Engineer: The site on this DUF4248 domain-containing protein from Parabacteroides mixes aromatic and aliphatic side chains with charged ones, across helices and loops. How does a nanobody cover the greasy parts while satisfying the polar groups it displaces water from?

The target: MKPTTYSMKELSAMYFPHSSIRSAGVQLKRWFVYNKPLMQALTDAGYYNGQKILTPKQVTLVFDYLGEP

The starting nanobody: DVQLVESGGGLVHPGGSLRLSCAASGRTFSLIVMGWFRQAPGKDREFVAAINLITGRIYYADSVQGRFTISRDNDKNSVYLQMNSLKPEDTAVYYCAAALTSRGVHLVEAYEYWGRGTQVTVSS

Analyst: The structures and every gain or loss in binding here are computed, and no measurement confirms them. Numbering runs sequentially along each chain, without an antibody scheme. Each step makes swaps in the binder and is judged against the reference, the best design so far.

Engineer: Does binding survive N52→Y + I54→Y, in CDR2, intact?

Analyst: The starting design has no reliable placement on the target, so the old contacts are unknown. No, predicted binding weakens. The variant cannot be placed either, and the start remains the reference.

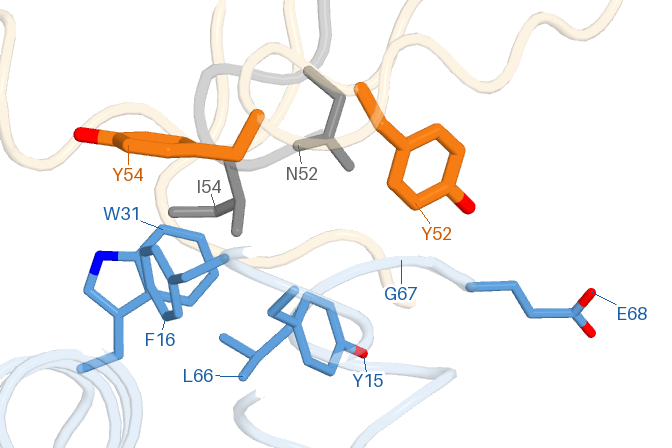
N52→Y + I54→Y near target Y15, W31 and L66, with old side chains gray, new ones orange and target residues blue. In every panel, a dashed line is a polar contact in that particular model; some don't hold up in repeat predictions, and the text doesn't count them.

Engineer: Does T101→I + S102→L, in CDR3, compromise recognition of the target?

Analyst: Yes, modelled recognition is compromised. Two small hydroxyl side chains become greasy ones, but without a dependable structure the cause stays open.

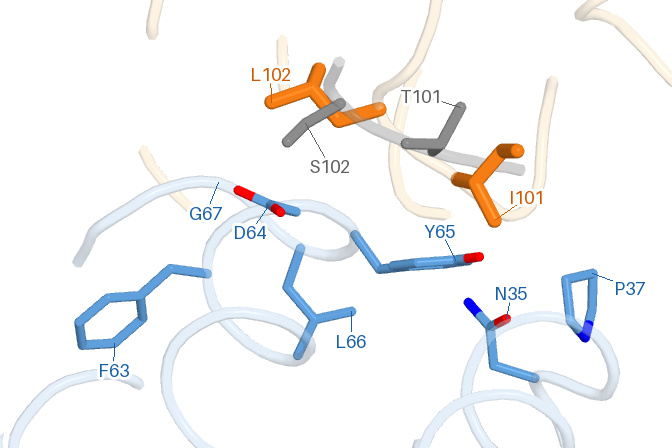
T101→I + S102→L beside target D64, Y65 and L66.

Engineer: Is S30→K + T101→S, in CDR1 and CDR3, a favourable change?

Analyst: No, it is predicted to be unfavourable. It adds a positive charge and removes a methyl group, with no trustworthy contacts to show which matters.

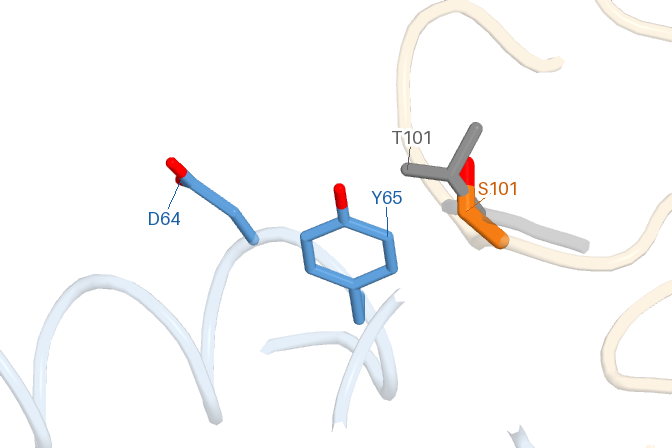
T101→S beside target D64 and Y65.

Engineer: Is the T101→S + S102→G variant a weaker or stronger partner?

Analyst: Weaker, the prediction suggests. Glycine may make CDR3 floppier and costlier to order, though that inference rests on general chemistry alone.

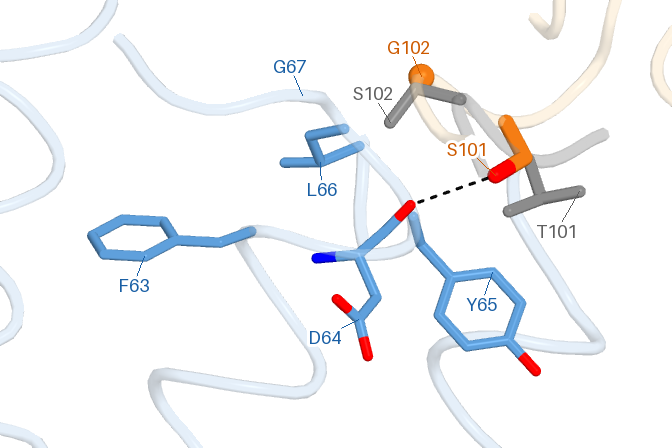
T101→S + S102→G with target F63 through G67.

Engineer: Does binding survive F29→S + T101→S, which trims CDR1 and CDR3?

Analyst: Yes, predicted binding is about the same. Neither design has a settled position, so this says little about the lost aromatic ring. The reference stays.

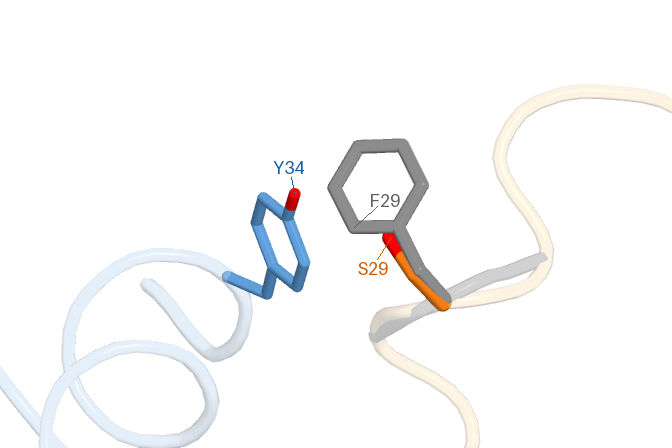
F29→S beside target Y34.

Engineer: Does I32→M + R57→H, in CDR1 and CDR2, compromise recognition?

Analyst: Yes, computed recognition suffers. A branched side chain becomes flexible and a positive charge is largely lost, but there are no reliable contacts to explain the decline.

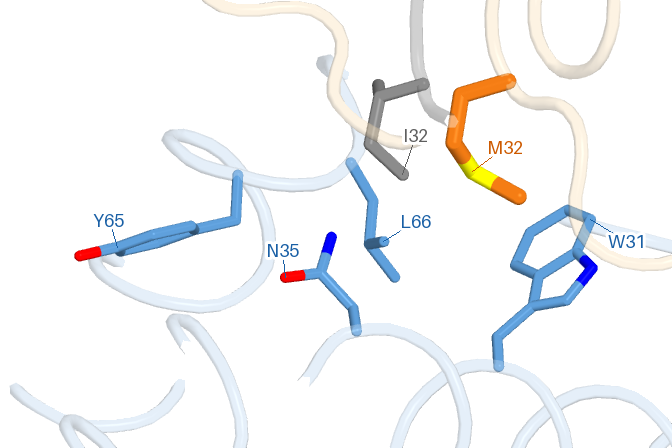
I32→M near target W31, N35, Y65 and L66.

Engineer: Could you say whether I32→T + I54→A is favourable?

Analyst: It is unfavourable in the prediction. Both swaps shrink hydrophobic side chains, perhaps leaving less surface to bury, although the placement is still uncertain.

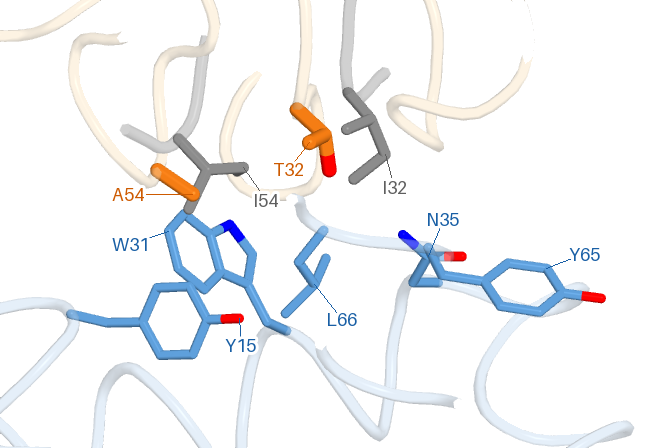
I32→T + I54→A near target Y15, W31 and L66.

Engineer: Does S30→G + T55→I, in CDR1 and CDR2, make a weaker or stronger partner?

Analyst: The old contacts are again unknown. It is predicted to be stronger, and the complex now has a credible structure. Binder G30 hydrogen-bonds through its backbone to target N35, while I55 rests against target Y15, G67 and P69. Isoleucine plausibly suits those tyrosine and proline rings better than polar threonine, and glycine may let CDR1 turn more easily. Neither swap is isolated, and both enter the new reference.

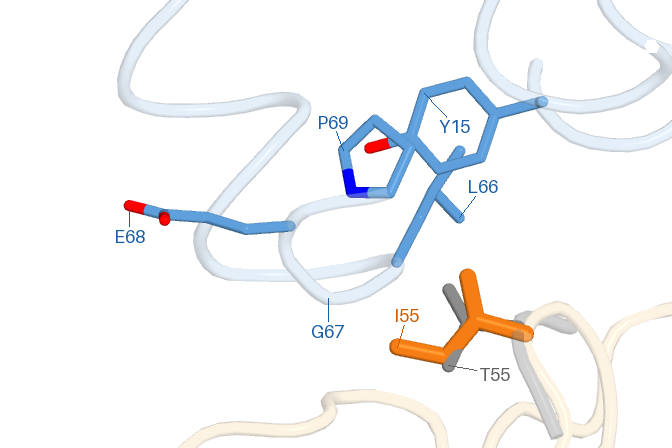
T55→I beside target Y15, G67 and P69.

Engineer: Does binding survive T101→D + R103→S intact?

Analyst: Binder T101 lies against target Y65, and R103 meets target D64 through packing, a salt bridge and a backbone hydrogen bond. No, predicted binding weakens sharply, and the placement becomes unreliable. The pair makes CDR3 more negative beside acidic target D64, so repulsion is plausible, but neither swap can be blamed alone.

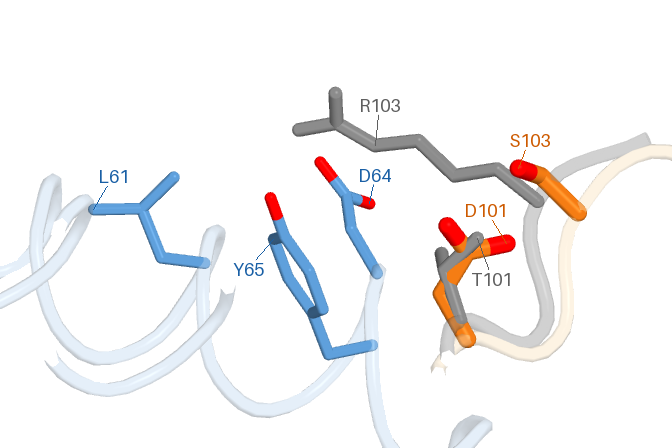
T101→D + R103→S near target L61, D64 and Y65.

Engineer: Does I32→V + I54→E compromise recognition?

Analyst: Both isoleucines touch target W31 and L66, and I54 also reaches target Y15. Yes, modelled recognition is severely compromised, and no dependable arrangement remains. Burying glutamate's charge in that hydrophobic patch would probably be costly, though the shorter valine may contribute.

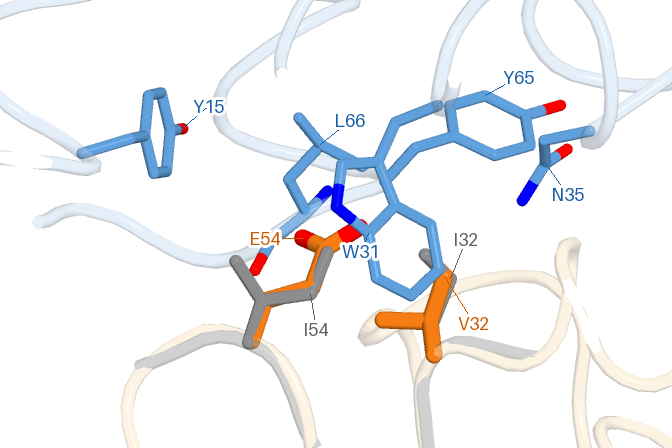
I32→V + I54→E laid onto the earlier design's pose, near target Y15, W31 and L66.

Engineer: Is F29→P + L100→F a favourable change?

Analyst: Binder F29 sits against target R30, W31 and Y34. In CDR3, L100 touches target P37 and hydrogen-bonds through its backbone to target N35. The change is predicted to be neutral, so the reference stays. P29 keeps only target Y34, whereas F100 retains leucine's contacts and also leans on target N35. Elsewhere, binder I32 gains target Y65 and binder R103 stops packing against target D64. Gains and losses may cancel.

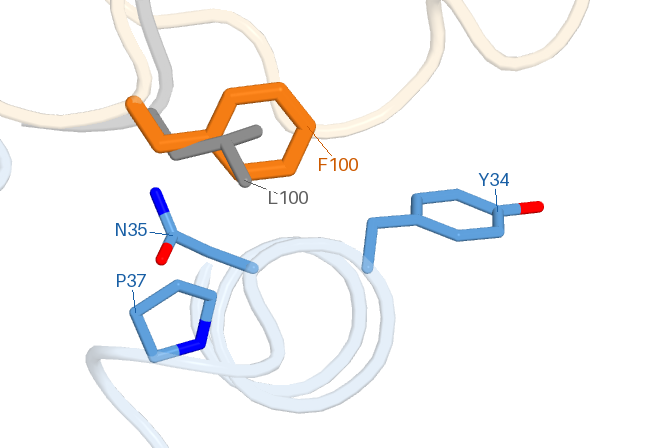
L100→F beside target Y34, N35 and P37.

Engineer: Is the G30→L + S102→E variant weaker or stronger?

Analyst: Binder G30 has its bond to target N35. Binder S102 offers its hydroxyl to the backbone of target D64, Y65 and G67, and also pairs backbone to backbone with Y65. Apparently neither, by prediction, so the swaps are not kept. L30 trades its hydrogen bond for contact with target Y34, and E102 keeps only the backbone pairing. Neighbours may compensate: binder F29 exchanges packing on target W31 for a backbone hydrogen bond, while binder T101 and R103 gain contacts with target Y65.

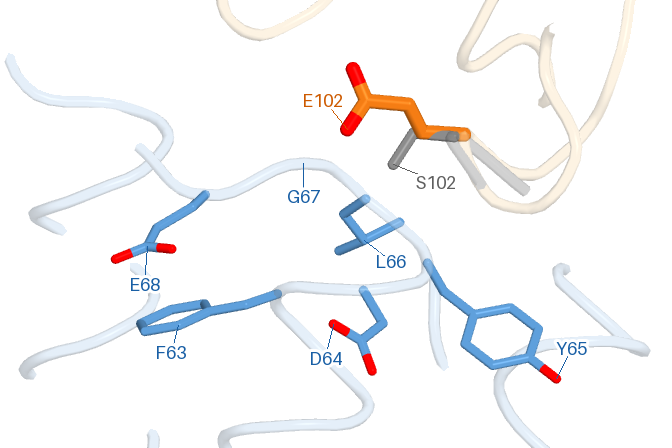
S102→E with target F63 through E68.

Engineer: Does binding survive R27→T + G30→Y, both in CDR1?

Analyst: Binder R27 sits near the like charge of target K36, and G30 bonds to target N35. No, computed binding weakens. T27 makes no lasting contact, and Y30 lies against target Y34 without glycine's bond. Binder F29 loses target W31, although binder R103 gains contacts with target Y65. The losses in CDR1 may outweigh any relief from repulsion.

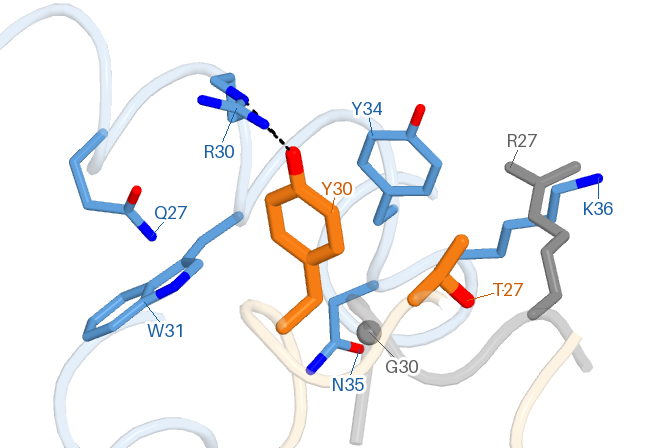
R27→T + G30→Y near target W31, Y34, N35 and K36.

Engineer: Does G30→M + L100→H compromise recognition?

Analyst: Both old residues bond through their backbones to target N35, and L100 covers target P37. Yes, recognition is expected to suffer. The variant cannot be placed with confidence, so disruption around target N35 is only a guess.

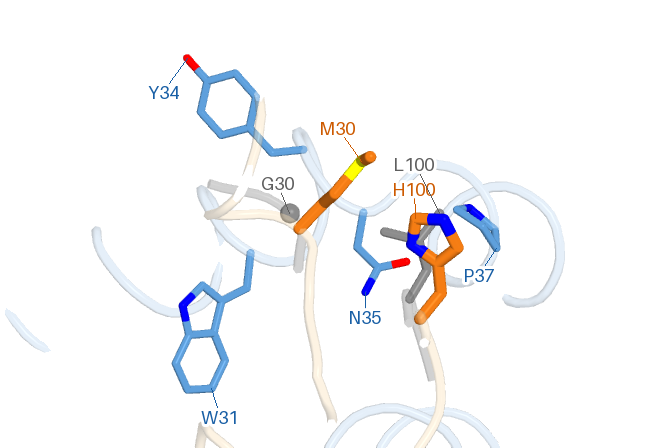
G30→M + L100→H near target Y34, N35 and P37.

Engineer: Could you say whether F29→W + S102→G is favourable?

Analyst: Binder F29 contacts target R30, W31 and Y34, while S102 bonds to the target backbone at D64, Y65 and G67. No, it is predicted to be strongly unfavourable, with no trustworthy structure. Tryptophan may crowd its neighbours, glycine may loosen CDR3, or both.

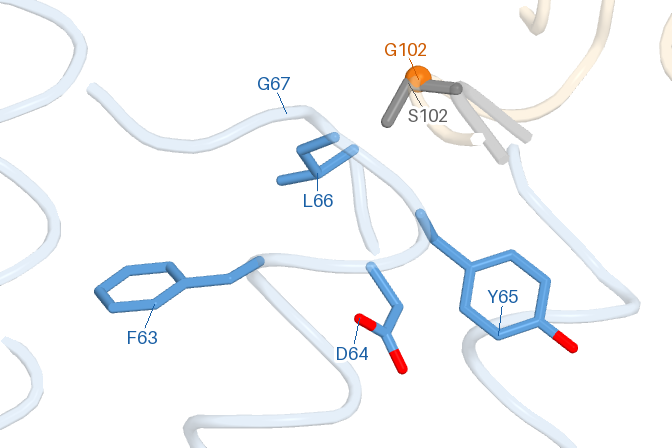
S102→G beside target D64, Y65 and G67.

Engineer: Is the I32→P + R103→S variant a weaker or stronger partner?

Analyst: Binder I32 touches target W31 and L66, and R103 has its salt bridge, packing and backbone bond with target D64. Much stronger, the prediction indicates, and this becomes the reference. P32 keeps target W31. S103 retains the backbone pairing and adds a hydroxyl bond to the backbone of target D64. Proline may hold CDR1 in a useful shape while serine fits closely, but the contacts alone hardly explain so large a gain. R103→S also appears in the sharp loss alongside T101→D, which now points toward the aspartate, or that combination, as the trouble there.

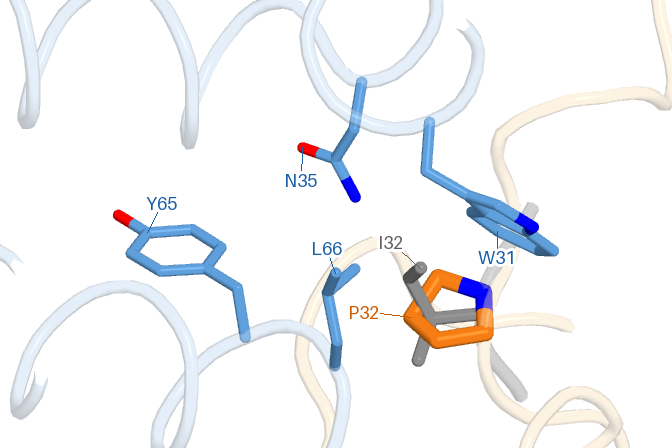
I32→P near target W31, N35, Y65 and L66.

Engineer: Does binding survive T101→S + S102→A intact?

Analyst: Binder T101 now bonds to the backbone of target D64 and rests on target Y65. S102 pairs its backbone with both, and its hydroxyl reaches their backbones and that of target G67. Yes, predicted binding is intact, and the reference stays. S101 keeps threonine's contacts. A102 loses the hydroxyl bonds but preserves the backbone pairing and touches target L66, suggesting that the main chain does much of the work.

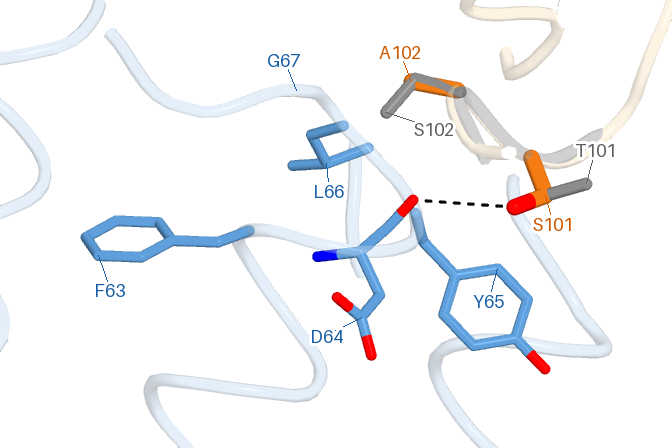
T101→S + S102→A beside target D64, Y65 and L66.

Engineer: Which design is best overall?

Analyst: The one carrying S30→G + I32→P + T55→I + R103→S. It is predicted to bind far better than the start, with a confidently modelled interface.

Its sequence: DVQLVESGGGLVHPGGSLRLSCAASGRTFGLPVMGWFRQAPGKDREFVAAINLIIGRIYYADSVQGRFTISRDNDKNSVYLQMNSLKPEDTAVYYCAAALTSSGVHLVEAYEYWGRGTQVTVSS

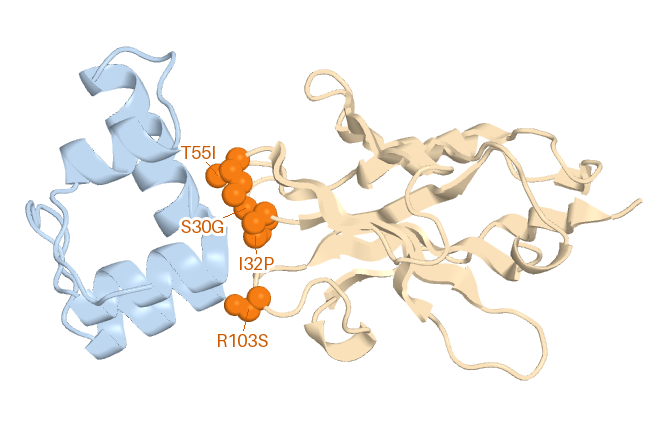
The whole final complex, with the target pale blue, the binder pale orange and side chains that differ from the start as orange spheres.

Engineer: What does this target want from a binder?

Analyst: The predictions favour hydrophobic cover flanked by backbone hydrogen bonds, though paired swaps leave individual preferences tentative. In CDR2, binder I54 and I55 together cover target Y15, F16, W31, L66 and P69, while binder N52 and R57 bond to the target backbone at L66 and E68. In CDR1, the favoured set is phenylalanine at 29 against target R30, W31 and Y34, glycine at 30 bonding to target N35, and proline at 32 against target W31.

In CDR3, the predictions favour leucine or phenylalanine at 100 over target P37, then small, uncharged residues at 101 to 103 following the backbone of target D64 and Y65. A salt bridge there appears unnecessary, and binder position 102 can accommodate alanine or even glutamate. The combinations they disfavour most put a negative charge at binder 54 or 101, or pair tryptophan at 29 with glycine at 102.